# Fitting a minibinder to a mixed polar and hydrophobic site on methionine synthase

This site on methionine synthase from Eubacteriales asks a binder to cover a greasy, largely helical patch of methionine, leucine and phenylalanine while accommodating the charged and polar groups beside it. A 63-residue minibinder meets it with three strands.

Target sequence: MSEQRNIIIDNIDFSEALRYLGYGNSTPDEKTKEILYNCADQLKSVMEGKYTYKVFDLVDGQVPGINFTLEGKSIANHLKNCEKVIFMCATLSAGVDGLIRKMQIRGMADAMFTDSLASAVIEQVCNKAEDEILEDFKEYEHTWRFGLGYGDFPLTGQKQFLDILDAGRRIGVCVNSGMTLVPTKSVTCIIGLGHNLEVSNVKSCDLCNFREKCTFRKDGKNCGK

Starting binder sequence: GRVRFGFLFKNENGEASAESLEYETESDSEEEIEEEFKDEVEEAIEKLKKKYGRFLHMWLLEV

The predicted pose of the binder on its target:
């Protein structure tokens, strides 16, 4: 019952945050860097990285006995040859939402920088959470984290996904009427476990350079990183 | 309700500039809001590029 886990991130991946901001490989000027570092310090003072997960057997591409369907061709292809799935939810918690709202008063750039830094951090939280979970599954190959809403995998199942994980009680994550996770820096995803998995489903990839539905839960590094 | 779009730009010296525009909407989802204001947002980006330089990024920020 104690599947709530805490994650601490000491070193924010600024390169990742800059990619979210559209800088690519370019570097901001020194004044902009100082603002970015100040935003990072404030973010670290309020963030609380948390995750929860459950592991299920996968039978004929579905999880028997739960009120959730793995719908669409995207997730079906992703879980090819998988024997189990991990359902995971992670968050930076509600203090980050409050900080970003307060920073909008100071200036839009500060709010945007803080938002992008938080997107980088939630990815780092997911990476560490994945590593911790996979310690118990070293005999398996695993897929990269497949998010609800990616490809043709619908977001309409978010509430059922969170209910299955008891995420509201465990880590304070819910979904609002607009299908947005609350707190906003939260992620729901699925990891497949199996053998003889296709390289495209296992290897982290550069698909995130082309994220047309860019959500803060997915980026160029969340493809198995 | 009210929604706010934030826009980030970079000039030739690497200096960042940001602007926001607010709109009224009855839509609840981010996807519906982005589609609802697509033309206004594209027009705003083109006008702001002339003032601030290269467009880097856009955020949908709730008020």
């Amino acid at each position: 019952m104690s599947e709530q886990r805490n994650i601490i991130i000491d070193n924010i991946d600024f390169s990742e945050a800059l990619r979210y901001l559209g800088y690519g490989n370019s570097t901001p000027d020194e004044k902009t860097k100082e603002i970015l570092y100040n935003c990072a310090d404030q973010l670290k003072s309020v963030m609380e990285g948390k995750y929860t997960y459950k592991v299920f057997d996968l039978v004929d591409g579905q999880v028997p006995g739960i009120n959730f369907t793995l719908e669409g061709k995207s997730i079906a292809n992703h879980l090819k040859n998988c024997e189990k799935v991990i359902f995971m939810c992670a968050t930076l918690s509600a203090g980050v939402d409050g900080l970003i709202r307060k920073m909008q008063i100071r200036g839009m750039a500060d709010a945007m920088f803080t938002d992008s830094l938080a997107s980088a951090v939630i990815e780092q939280v997911c990476n560490k959470a994945e590593d911790e979970i996979l310690e118990d599954f070293k005999e398996y190959e695993h897929t990269w984290r497949f998010g609800l809403g990616y490809g043709d995998f619908p977001l309409t199942g978010q509430k059922q996904f969170l209910d299955i994980l008891d995420a509201g009680r465990r880590i304070g994550v819910c979904v609002n009427s607009g299908m947005t996770l609350v707190p906003t820096k939260s992620v729901t995803c699925i990891i497949g476990l199996g053998h003889n998995l296709e390289v495209s489903n296992v290897k982290s990839c550069d698909l995130c350079n082309f994220r047309e539905k860019c959500t803060f839960r997915k980026d160029g590094k969340n493809c198995g990183k | 309700g009210r929604v706010r779009f934030g826009f980030l730009f970079k000039n030739e010296n690497g200096e960042a500039s940001a602007e926001s525009l607010e709109y009224e909407t009855e839509s609840d989802s981010e996807e519906e809001i982005e589609e609802e204001f697509k033309d206004e947002v594209e027009e705003a980006i083109e006008k702001l590029k002339k003032k601030y330089g290269r467009f880097l990024h856009m955020w949908l920020l709730e008020v």

Structures and outcomes alike are computed, so a prediction rather than an assay decides each call. Each round mutates the working design, the best binder so far. Mutated residues belong to the binder, and the partners they contact belong to the target.

## Round 1: Leu8→Phe and Asn11→Asp

Leu8, on the first strand, nestles against target Leu21, Met112 and Phe113, while Asn11 has no steady partner. The binder with both mutations is predicted to underperform the working design, which stays. The variant has no reliable placement, so crowding by the larger ring is only a guess.

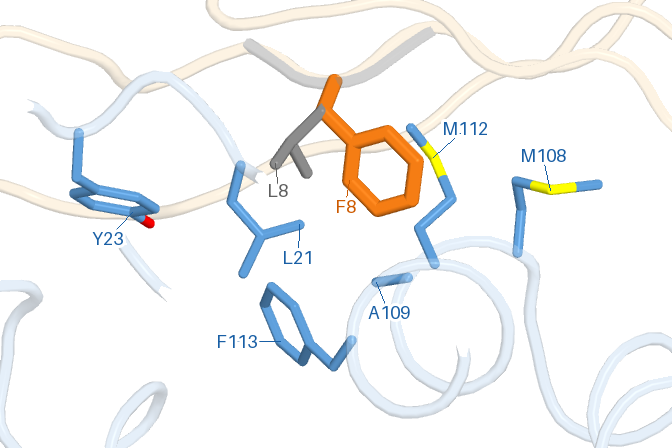
Leu8→Phe overlaid on the earlier pose near target Leu21, Met112 and Phe113, with the old side chain gray, the new one orange and target residues blue. Each close-up shows one of several predicted models, with close polar atoms joined by dashes; the text goes by what most predictions agree on, which may be fewer bonds.

## Round 2: Gly6→Val and Trp59→Tyr

Gly6 grazes target Met108 and Met112, and Trp59, on the third strand, rests on Met112 and Asp115. The variant's modelled affinity comes out behind, and neither mutation is kept. Its pose is uncertain; added bulk at 6 or the changed ring at 59 could be responsible.

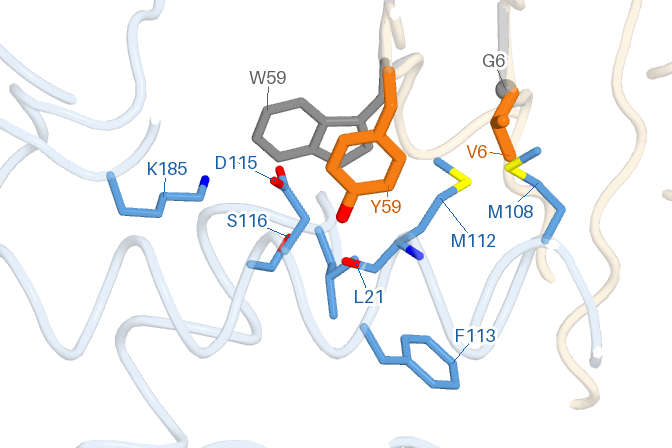
Gly6→Val and Trp59→Tyr overlaid on the earlier pose near target Met108, Met112 and Asp115.

## Round 3: Arg4→Ala, Asp28→Tyr and Leu56→Phe

Arg4 hydrogen-bonds to target Gln104 and leans on Met108, Leu56 lies against Gly22 and Tyr23, and Asp28 makes no lasting contact. The computed call on binding is unfavorable, and the set is dropped. No dependable pose emerges. Alanine cannot make arginine's hydrogen bond, but that is just one possible cause.

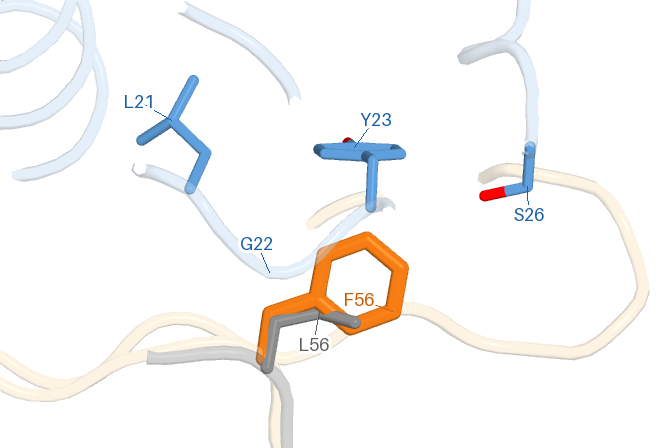
Leu56→Phe overlaid on the earlier pose beside target Gly22 and Tyr23.

## Round 4: Phe7→Ala, Gly14→Asn and Leu61→Thr

Phe7 brushes target Met112, Gly14 skims Pro28, Asp29 and Thr32, and Leu61 sits against Gln104. Think of this trio as a predicted downgrade to binding, so the working design stands. Two hydrophobic side chains shrink and a flexible glycine goes, but without a trustworthy pose the cause stays open.

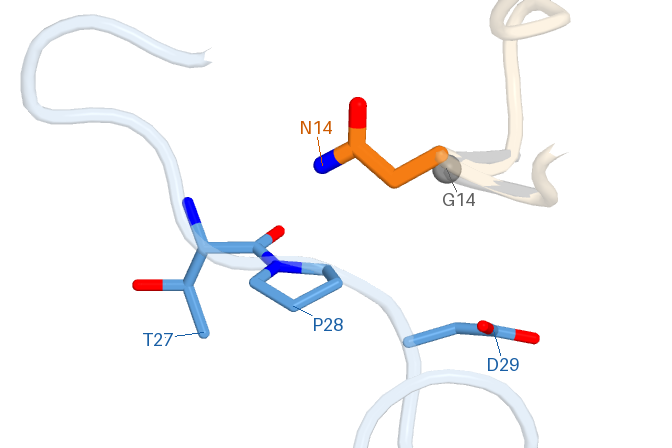
Gly14→Asn overlaid on the earlier pose beside target Thr27, Pro28 and Asp29.

## Round 5: Gly6→Phe

Gly6, just within reach of target Met108 and Met112, now changes alone. By the model's reckoning, the variant is a weaker binder, and it is set aside. It finds no convincing placement. The strand probably lies too close to the methionines to admit a ring, which could also explain the result with valine.

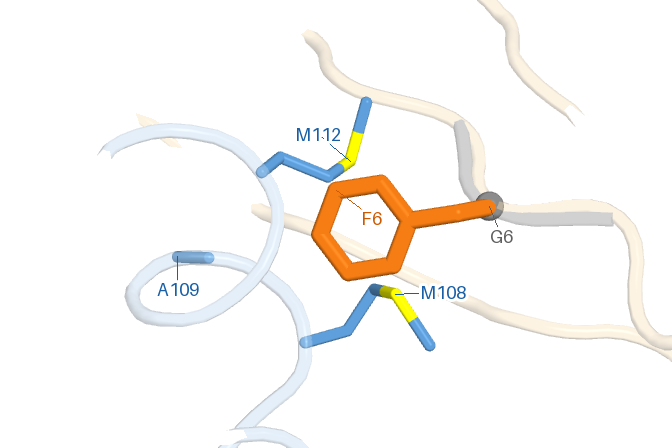
Gly6→Phe overlaid on the earlier pose near target Met108, Ala109 and Met112.

## Round 6: Trp59→Lys

Trp59 lays its indole against target Met112 and the acidic Asp115. The binder with lysine is predicted to outbind the working design by a wide margin, and replaces it.

Lys59 still lies against Asp115 and now forms a salt bridge with it. Pairing that carboxylate likely outweighs both the lost Met112 contact and the nearby positive charge of target Lys185. Elsewhere, binder Asp28 gains a hydrogen bond to target Ser177, while binder Lys10 loosens its hold on Tyr23 and Ser26.

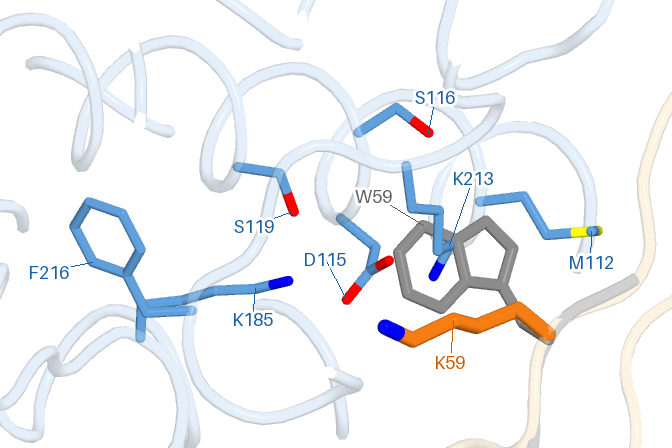
Trp59→Lys with target Met112, Asp115 and Lys185.

## Round 7: Arg4→Lys, Ala16→Leu and Glu62→Asn

Arg4 hydrogen-bonds to target Gln104, and Ala16 lightly touches Tyr23, Thr32 and Phe113. Glu62 sits near the like-charged Asp97, salt-bridges Arg101 and makes a backbone hydrogen bond to Gln104. Predicted affinity comes out far behind, and all three mutations are discarded. The pose is unresolved; lost polar pairing and crowding at 16 are both plausible.

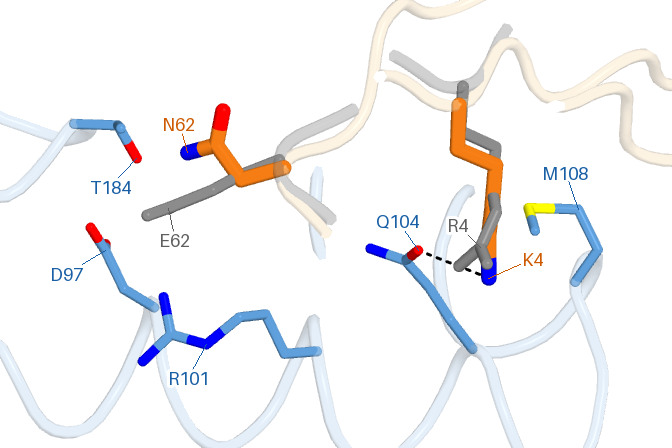
Glu62→Asn and Arg4→Lys with target Asp97, Arg101 and Gln104.

## Round 8: Lys10→Gln, Asp28→Glu and Leu61→Phe

Lys10 only grazes target Tyr23 and Ser26, Asp28 hydrogen-bonds to Ser177, and Leu61 contacts Gln104, Met108 and Asp115. The computed effect on binding is favorable, and all three mutations are carried forward.

Phe61 spreads across target Ile100, Gln104, Met108, Ala111 and Met112, a largely nonpolar surface suited to a ring. Gln10 rests on Tyr23 and hydrogen-bonds to the Thr27 backbone, while Glu28 keeps the Ser177 bond. Binder Gly14 also gains a backbone-to-backbone hydrogen bond with target Asp29. Fuller burial and a better-held target loop may both contribute.

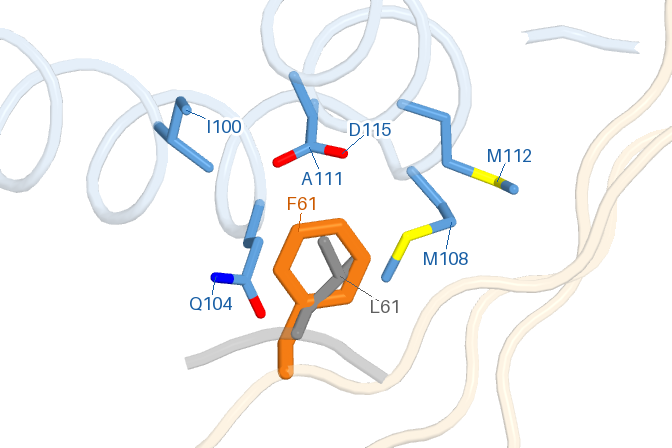
Leu61→Phe among target Ile100, Gln104, Met108, Ala111 and Met112.

## Round 9: Gly6→Phe, Glu31→Trp and Leu56→Phe

Gly6 skims target Met108 and Met112, Leu56 meets Gly22 and Tyr23, and Glu31, on the binder's helix, has no regular partner. This set amounts to a large predicted downgrade to binding and is rejected. The variant cannot be placed reliably. Phe6 is a suspect, given round 5, but the others may add to the loss.

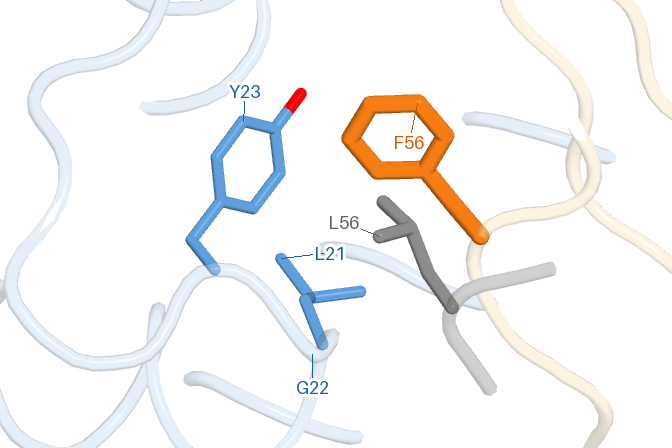
Leu56→Phe with target Leu21, Gly22 and Tyr23.

## Round 10: His57→Ala and Met58→Lys

His57 hydrogen-bonds to the backbone of target Tyr20 and presses on Leu21 and Met112, while Met58 merely brushes Met112. The model rates the variant as good a binder as the working design, which is retained.

Ala57 keeps only the Leu21 contact, and Lys58 stays marginal. Binder Lys59 picks up contact with Met112 and a hydrogen bond to Ser116, perhaps compensating for the missing imidazole.

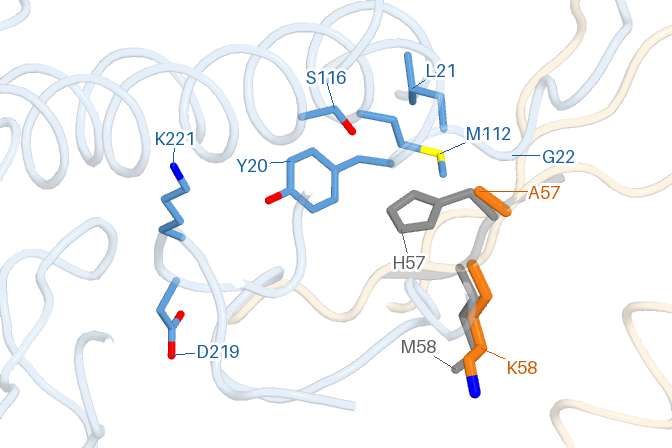
His57→Ala and Met58→Lys with target Tyr20, Leu21, Met112 and Ser116.

## Round 11: Ala16→Val and Met58→Glu

Ala16, on the second strand, just reaches target Tyr23, Thr32 and Phe113, as Met58 does Met112. The double mutant matches the working design in predicted binding and is not adopted.

Both new side chains remain peripheral, which may explain the tolerance. Binder Leu8 trades target Leu21 for Ala109, and the hydrogen bonds to the Thr27 and Asp29 backbones lapse without evident net cost.

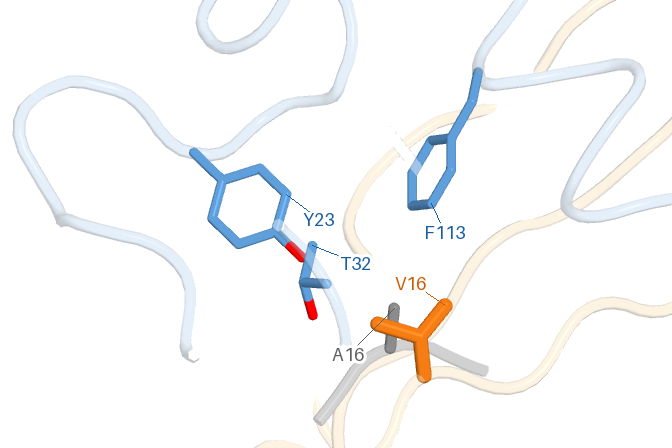
Ala16→Val with target Tyr23, Thr32 and Phe113.

## Round 12: Glu28→Asp

Glu28 reaches from a binder loop to hydrogen-bond with target Ser177. With aspartate, modelled affinity comes out even, so glutamate stays. Asp28 keeps the bond and adds contact with Gly178. Either carboxylate seems to serve, suggesting that the gain in round 8 comes from position 10, position 61 or both.

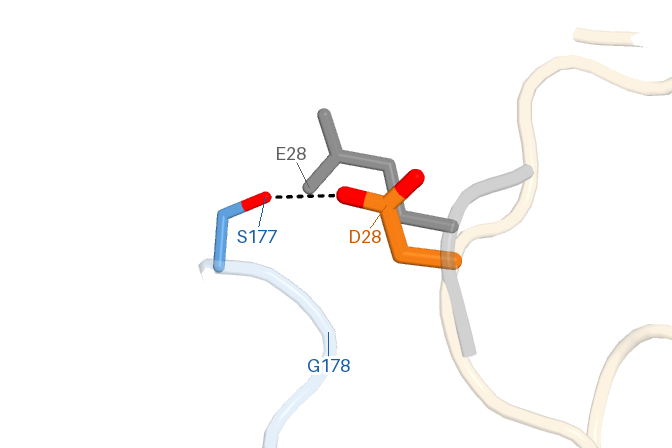
Glu28→Asp with target Ser177 and Gly178.

## Round 13: Glu19→Tyr

Glu19, on the second strand, makes only glancing contact with target Met108. The predicted effect on binding is neutral, and the working design is unchanged. Tyr19 engages no further, so the ring probably finds little target surface to bury.

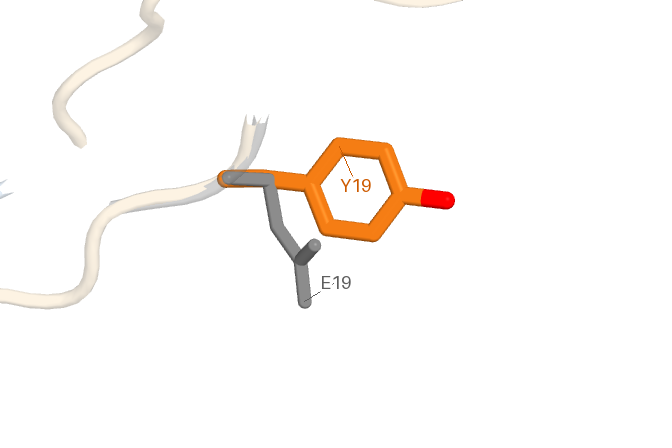
Glu19→Tyr, with no target residue close enough to be drawn.

## Round 14: Glu30→Pro and Glu34→Ile

Both glutamates sit on the binder's helix without steady target contacts. Think of the pair as a predicted upgrade to binding; both mutations join the working design.

Pro30 only grazes target Gly178 and Thr180, and Ile34 has no consistent partner, so contacts do not explain the gain. Proline might steady the start of the helix, or shedding two negative charges might help.

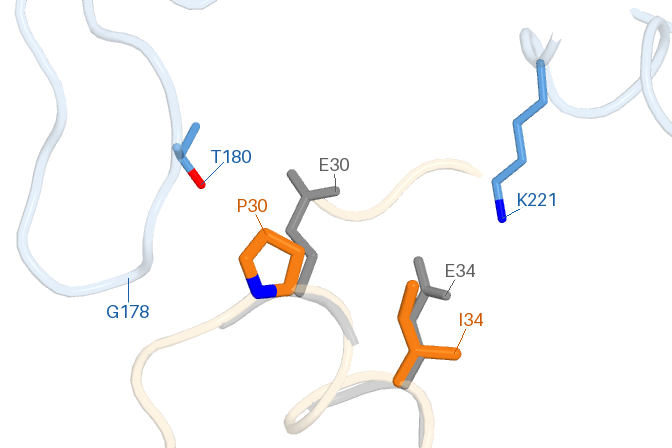
Glu30→Pro and Glu34→Ile with target Gly178, Thr180 and Lys221.

## Round 15: Leu56→Ile and Phe61→Ser

Leu56 rests on target Tyr23, and Phe61 covers Ile100, Gln104, Met108, Ala111 and Met112. The model makes this variant a far weaker binder, and it is dropped. No reliable pose remains. A small polar serine would likely leave that patch uncovered, though isoleucine's share cannot be separated.

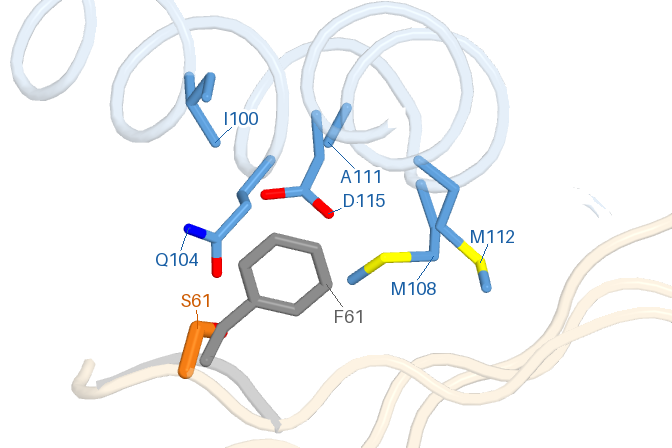
Phe61→Ser overlaid on the earlier pose among target Ile100, Gln104, Met108 and Met112.

## Round 16: Ala16→Leu

Ala16, in faint contact with target Tyr23, Thr32 and Phe113, changes alone. The binder with leucine is expected to underperform the working design, so alanine stays.

Leu16 does settle against Thr32 and Phe113. However, binder Gln10 loses its hydrogen bonds to Ser26 and the Thr27 backbone, and binder Leu8 shifts from Leu21 to Ala109. Valine causes some of the same shifts without penalty, so leucine's extra bulk may push the target loop beyond what it tolerates.

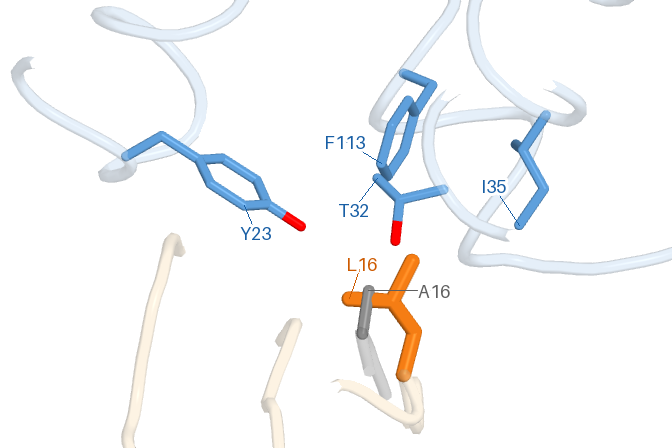
Ala16→Leu with target Tyr23, Thr32, Ile35 and Phe113.

## The best design and what the target wants

The working design from round 14 ranks highest, with predicted binding far better than the start's. It carries Lys10→Gln, Asp28→Glu, Glu30→Pro, Glu34→Ile, Trp59→Lys and Leu61→Phe.

Final binder sequence: GRVRFGFLFQNENGEASAESLEYETESESPEEIIEEFKDEVEEAIEKLKKKYGRFLHMKLFEV

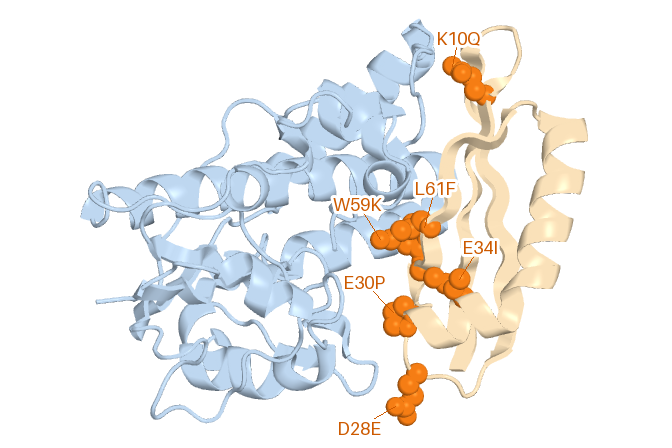
The whole final complex, with the target pale blue, the binder pale orange and side chains that differ from the start as orange spheres.

The predictions most clearly favor lysine at binder position 59, pairing with target Asp115. Beside it they favor hydrophobic cover, with Phe61 over the patch around target Met108 and Leu8 against Leu21, Met112 and Phe113, although neither is tested alone. Polar contacts complete the interface: binder Gln10 with target Ser26 and Thr27, binder Arg4 with Gln104, and either acid at 28 with Ser177. Binder Pro30 and Ile34 are favored as a pair, for uncertain reasons, while positions 19, 57 and 58 tolerate the changes tried.

The predictions also favor keeping glycine at 6, alanine or valine at 16 and, more tentatively, leucine at 56. They argue against bulk at 6 and 16, where the binder appears to have little room, and against a small polar residue at 61.